The target is the alkanesulfonates ABC transporter ATP-binding protein from Marinobacterium: MLELRLESKSFSRPVLGPLELRIEPGQRLALVGPSGCGKTTLLNIVAGLDTDFRGERIQTRESLCIAYMFQEPRLLPWRTVAQNLQLVGVATDEIEARLEEVGLDGIAALYPRQLSLGMARRVALARALAIKPDLLLLDEPLVSLDPETALKMRQLVKSLLDQRPWISLLLVSHDPEDARQLADECIYLTDQKVGVLLPSEEKTASAG

The starting binder is a nanobody, numbered sequentially along its chain: EVQLVESGGGLVQAGGSLRLSCVASGITIEGDAMAWYRQPPGNERDWVATIYDDRTFYADSVKGRFTVSRDNAKNTLYLQMNSLEPEDTATYYCWDTDRNIWGQGTLVTVSS

This is the structural model for those sequences.
């Protein structure tokens, strides 16, 4: 569905070097690497948000719907939870079903400032799924959550995606357990000055 | 009352065809992402096909044999099943993914 043939990406200095990434329909990929290795930059290029790079971004169909859940929930702070969902087309009579699906109840009238980080991410996940994406991008969806909250959120993400096998996933995470639980394949970015993909034999090491 | 009602199941010989219907009442399915699932005897539910807008998606096991469609004027979701095989034997369910509403299912039995 999407192929990226990246030659280079630079801001003030090089960030990403030569790499090739292919996402097939229903495929679940995890992108793993240390902080600062270009993971979010690569997500922005995949999302079509950053077009200033050398290489090609190729879609196999003209309409590719991408939902991007950023590391920080980007809920509109002056809008209620319900209004944040309505912005992406959720009908009023669908709001509670959408919230219940992400394990939230009775919060439709709250504002983002009244939510814990975990609650805000669940709302952002509900909003992302409500877009009806072909490709879901998750940027560090579990970071900065306590271990118990992170476990529950990971289980929720897995359950929602298992019910929707037609949705492709590209997950960015620093935690190998996220990749193991949520993805079918793991792609590693190096921790050098310029991010490149590690050789494929390392990603195929069957740790079981 | 809000409900989805599947129909069109039955007994069919291998190689045959069936068309399943899922009629919605109490809601309008236009604009919703609608899916078909199936539960083979003694197994978990497996995804079959999804439709939203003009986009359709199929599990590998049914690609080229099954076609999902809908008629918004009749508020009905369809699954055309061709070249049926014994492993297609299951109870088939429709699911409105936007509203999280499931139908009660219709049984399809494919005999060899």

All structures and outcomes here are computed predictions, and none has been tested by experiment.

What happens if the binder takes Asp32Glu/Asp98Asn, in CDR1 and CDR3? The design ranks far lower than the starting nanobody, which remains the parent sequence. Both aspartates lie near the target's like-charged Glu94, but Asp98 also forms salt bridges with target Arg98 and Lys132. Losing those may outweigh any relief from repulsion, though the variant cannot be placed reliably enough to tell.

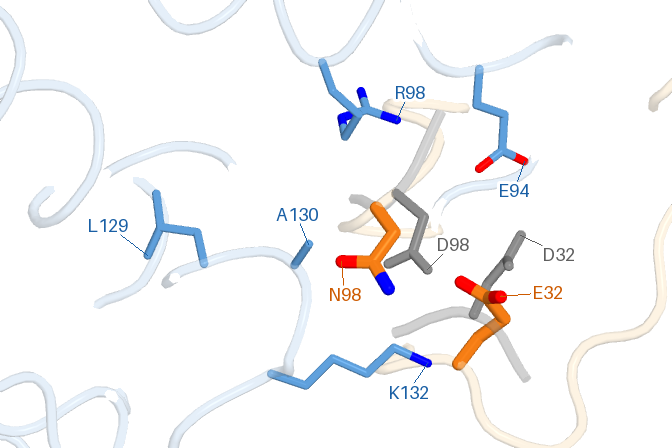
Asp32Glu/Asp98Asn near target Glu94, Arg98 and Lys132, with old side chains gray, new ones orange and target residues blue. Each close-up shows one of several predicted models, with close polar atoms joined by dashes; the text goes by what most predictions agree on, which may be fewer bonds.

How does Ala35Leu/Phe57Ser fare? It is predicted to be very damaging. Binder Ala35 in CDR1 and Phe57 in CDR2 both rest against target Trp166. No dependable complex emerges for the variant, so we can only infer that leucine crowds the tryptophan or that serine leaves it uncovered.

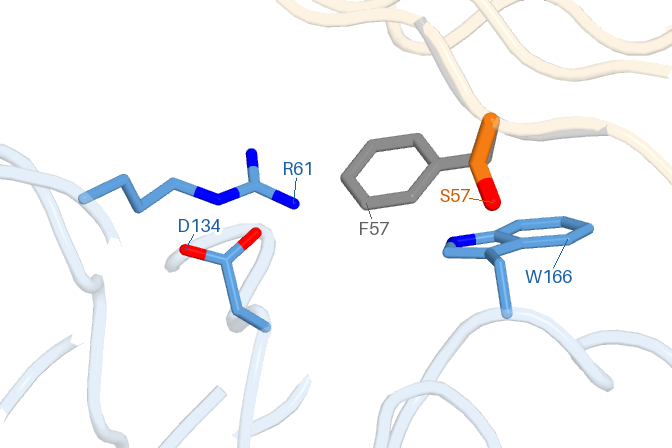
Phe57Ser, laid onto the parent's pose, beside target Arg61, Asp134 and Trp166.

What about Arg55His/Arg99Lys, in CDR2 and CDR3? Predicted binding is much weaker, and the binder's placement becomes uncertain. Its Arg55 pairs with target Asp134, and its Arg99 with target Asp93 and Glu94. Histidine is mostly neutral and lysine lacks arginine's broad hydrogen-bonding head, so either replacement could weaken these salt bridges.

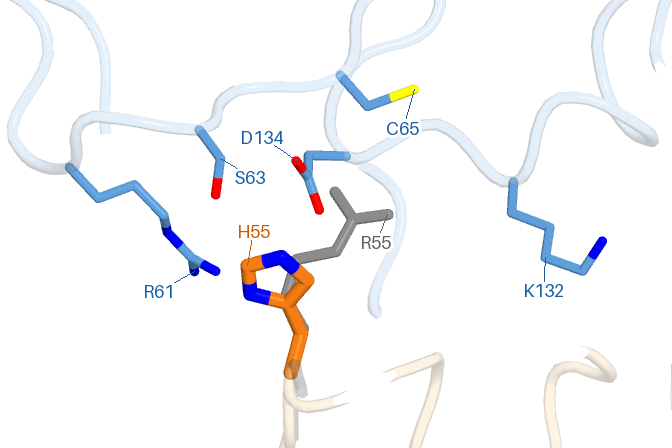
Arg55His, laid onto the parent's pose, near target Lys132 and Asp134.

What would you expect from Ala33Trp/Thr50Trp? This design ranks far lower. In the parent sequence, Ala33 in CDR1 touches target Lys132, and Thr50 in CDR2 touches target Trp166. There may be no room for such large rings, but the variant yields no trustworthy structure to confirm it.

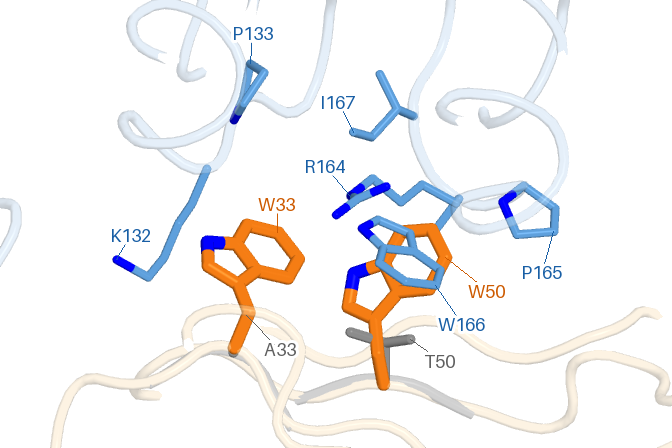
Ala33Trp/Thr50Trp, laid onto the parent's pose, near target Lys132, Pro165 and Trp166.

Where does Gly31Asn/Thr97Val land? It ranks far higher and becomes the parent sequence. In CDR1, Gly31 only grazes target Lys132, whereas Asn31 makes a backbone hydrogen bond to it. In CDR3, Val97 lies against target Trp166 as threonine does. Binder Tyr52 now packs against and hydrogen bonds to that tryptophan, while target Lys132 leaves binder Ala33 and Asp98 for a salt bridge with Asp53. This rearrangement may explain the gain, but neither replacement can be credited alone.

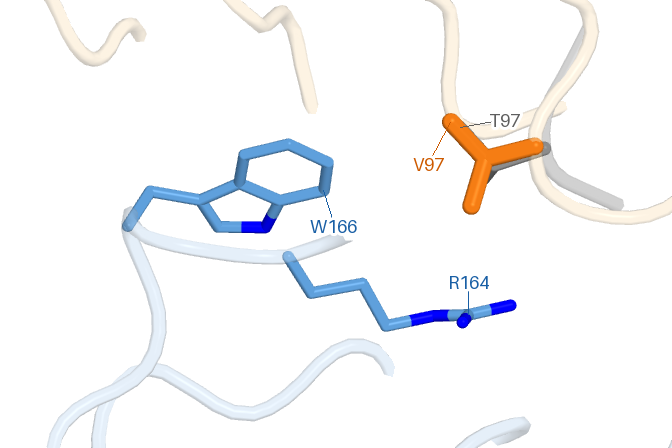
Thr97Val beside target Arg164 and Trp166.

How does Asp32Glu/Asp98Asn behave in this background? It is predicted to bind much more weakly. Binder Glu32 stays near target Glu94, and Asn98 keeps hydrogen bonding and packing with target Arg98 but has no salt bridge. Perhaps this stretch of CDR3 needs a negative charge to face the target's basic residues.

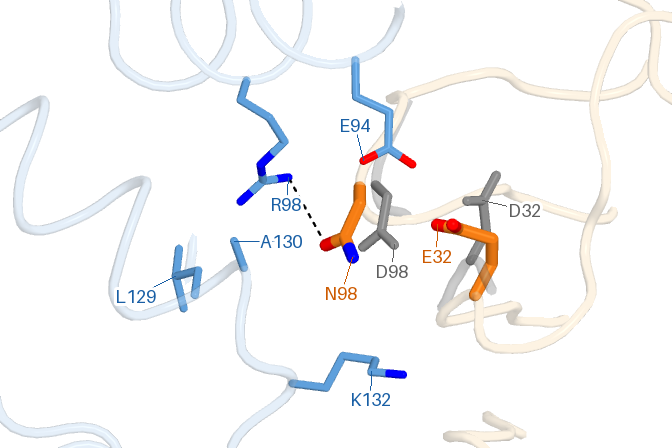
Asp32Glu/Asp98Asn near target Glu94, Arg98 and Lys132.

And Asp32Glu/Val97Asp? The pair is predicted to be tolerated, ranking about the same, and is not kept. Binder Asp97 trades valine's contact with target Trp166 for a salt bridge to Arg164, but sits near the target's Glu101, while binder Glu32 still faces Glu94. The gains and costs plausibly cancel.

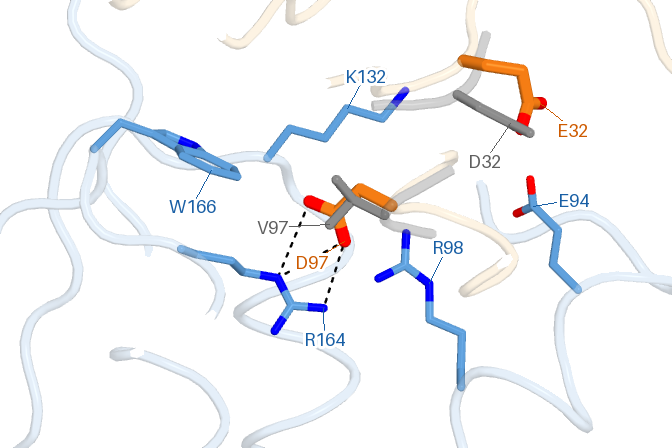
Asp32Glu/Val97Asp with target Glu94, Arg164 and Trp166.

What does Val97Asp/Asp98Asn do? It is predicted to be advantageous and is carried forward. Binder Asp97 again pairs with target Arg164, and Asn98 hydrogen bonds to target Glu94 and Arg98. Binder Trp95 also settles against Arg164. Moving the charge by one position seems to ease repulsion from Glu94 while keeping an acid in the loop.

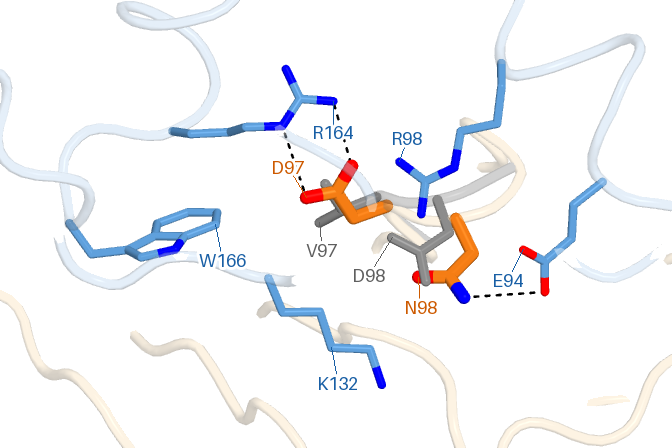
Val97Asp/Asp98Asn among target Glu94, Arg98 and Arg164.

Does Asp32Glu/Phe57Tyr change the ranking? It comes out about level, so the parent sequence stands. Binder Tyr57 keeps phenylalanine's contact with target Trp166 and now hydrogen bonds to Asp134, while binder Glu32 remains near target Glu94. Losses in CDR3 may offset the new bond: Asn98 drops its hydrogen bond to target Arg98, and Arg99 its salt bridge to Glu94.

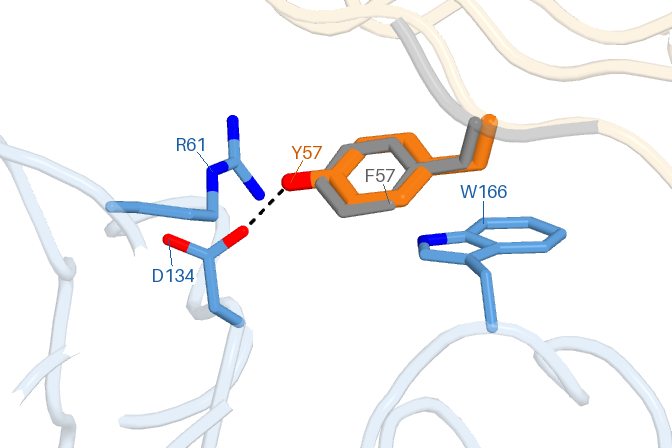
Phe57Tyr beside target Arg61, Asp134 and Trp166.

What follows from Asp53Phe/Arg99Met? The design is predicted to bind far more weakly. In CDR2, Phe53 gives up the salt bridge to target Lys132 and finds no lasting contact. In CDR3, Met99 merely brushes target Asp93 and Glu94, the arginine's partners. Hydrophobic side chains appear to be poor substitutes on this charged surface.

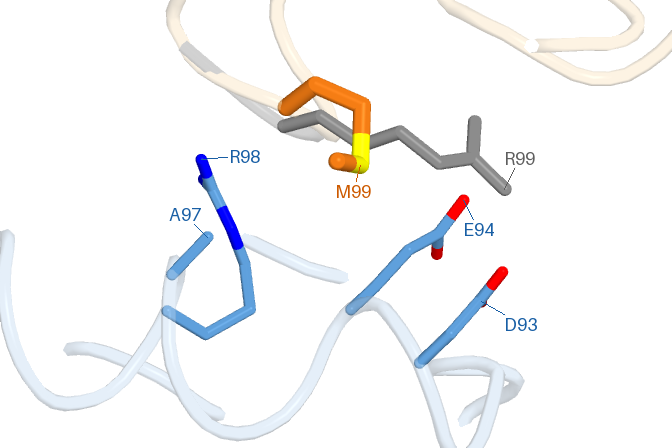
Arg99Met near target Asp93, Glu94, Ala97 and Arg98.

How would you rank Asp97Tyr/Asn98Asp? It falls far below the parent sequence. Binder Tyr97 lies against target Arg98, Lys132, Arg164 and Trp166 and bonds to the Leu129 backbone, but the salt bridge to Arg164 is gone. Binder Asp98 pairs with Lys132, yet puts like charge back beside Glu94. Meanwhile, binder Tyr52 lets go of Trp166, and Asp53 of Lys132, suggesting that the new contacts come at CDR2's expense.

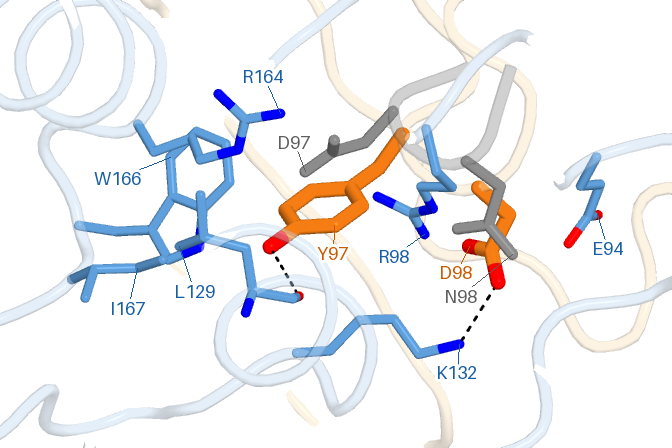
Asp97Tyr/Asn98Asp among target Glu94, Lys132, Arg164 and Trp166.

What of Tyr52Asp/Arg55Asn/Asp97Glu/Arg99Leu? Together these are predicted to be severely damaging, and no reliable binding arrangement is found. They remove the binder's ring against target Lys132 and Trp166, take away the arginines facing target Asp134, Asp93 and Glu94, and lengthen the acid facing Arg164. Lost charge pairing is a likely cause, though the effects cannot be separated.

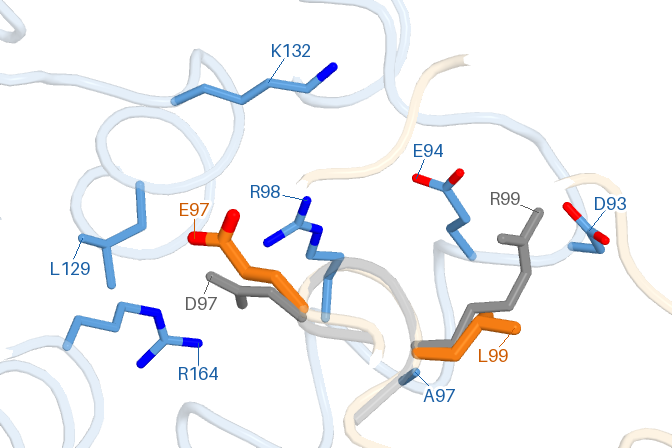
Asp97Glu/Arg99Leu, laid onto the parent's pose, near target Asp93, Glu94 and Arg164.

How does Asp97His/Asn98Asp compare? It ranks far lower, with its position on the target unresolved. Histidine cannot replace binder Asp97 as a charged partner for target Arg164, and aspartate may repel target Glu94 where Asn98 offers a hydrogen bond.

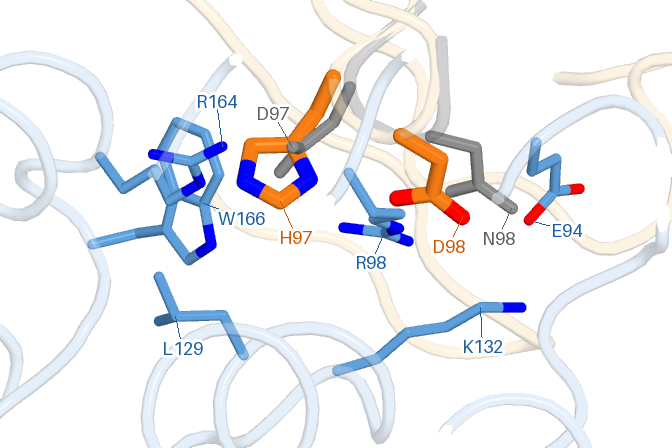
Asp97His/Asn98Asp, laid onto the parent's pose, near target Glu94, Arg98 and Arg164.

What comes of Glu30Leu/Asn31Ser/Tyr52Gln/Phe57Tyr? It is predicted to bind more tightly and becomes the parent sequence. In CDR1, position 30 makes no consistent contact before or after, and Ser31 preserves the backbone bond to target Lys132. In CDR2, Gln52 loses tyrosine's packing against target Trp166 but keeps the hydrogen bond, adding others to Asp134 and the backbone of Lys132 and Pro133. Binder Tyr57 reaches target Pro25 and Arg61 and hydrogen bonds to Arg61 and Asp134. This richer polar network may account for the group's gain, even as binder Asn98 releases target Arg98.

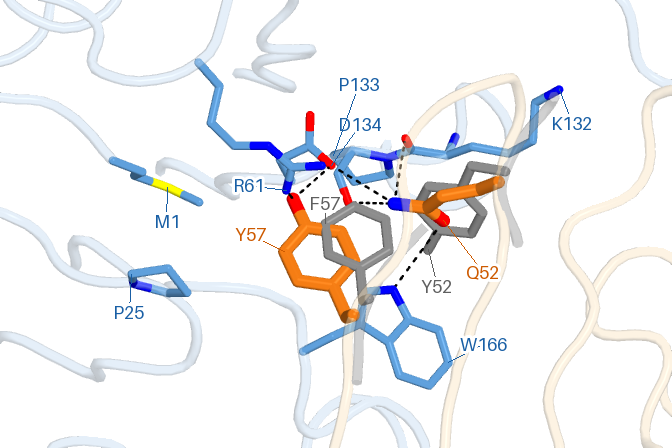
Tyr52Gln/Phe57Tyr with target Pro25, Arg61, Lys132, Asp134 and Trp166.

What is the effect of Asp32Glu/Tyr57Phe? The design ranks lower and is set aside. Binder Phe57 still touches target Asp134 and Trp166 but loses the hydroxyl's hydrogen bonds and the contacts with Pro25 and Arg61. Binder Glu32 leaves target Glu94 and skims Lys132, which switches from binder Ser31 and Asp53 to Asp97 and Asn98. Either disturbance could contribute.

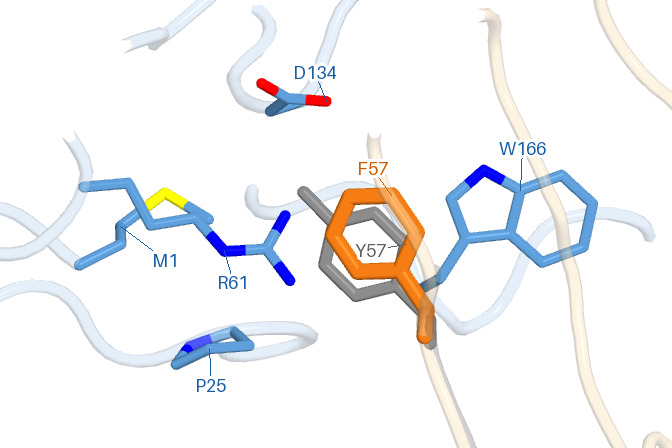
Tyr57Phe near target Pro25, Arg61, Asp134 and Trp166.

The best design overall carries Glu30Leu/Gly31Ser/Tyr52Gln/Phe57Tyr/Thr97Asp/Asp98Asn and ranks far higher than the start: EVQLVESGGGLVQAGGSLRLSCVASGITILSDAMAWYRQPPGNERDWVATIQDDRTYYADSVKGRFTVSRDNAKNTLYLQMNSLEPEDTATYYCWDDNRNIWGQGTLVTVSS

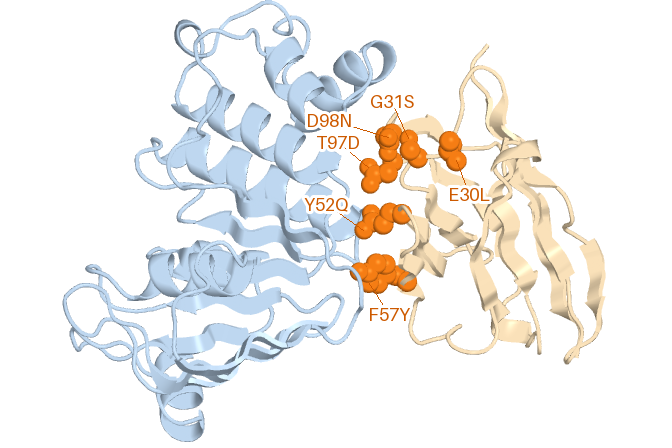
The whole complex, with the target pale blue, the binder pale orange and side chains that differ from the start as orange spheres.

So what does this target want? The predictions favor a binder that surrounds target Trp166 with small side chains at 35 and 50 and aromatic ones at 47 and 57, while its Tyr37 and Trp95 hold target Gln163. Along the target's Lys132 to Asp134 loop, they favor a backbone hydrogen bond from position 31, a small residue at 33, the polar pair Gln52 and Tyr57, and complementary charges at Asp53 and Arg55. In CDR3, they favor Asp97 facing target Arg164, neutral Asn98 beside target Glu94, and Arg99 against target Asp93 and Glu94.

Because the replacements come in groups, the warnings are inferences too. The predictions argue against adding bulk at binder positions 33, 35 and 50, removing the ring at 57, or replacing the charged residues at 53, 55 and 99. They also disfavor a ring at 97 combined with Asp98, and a CDR3 with no acid at either 97 or 98.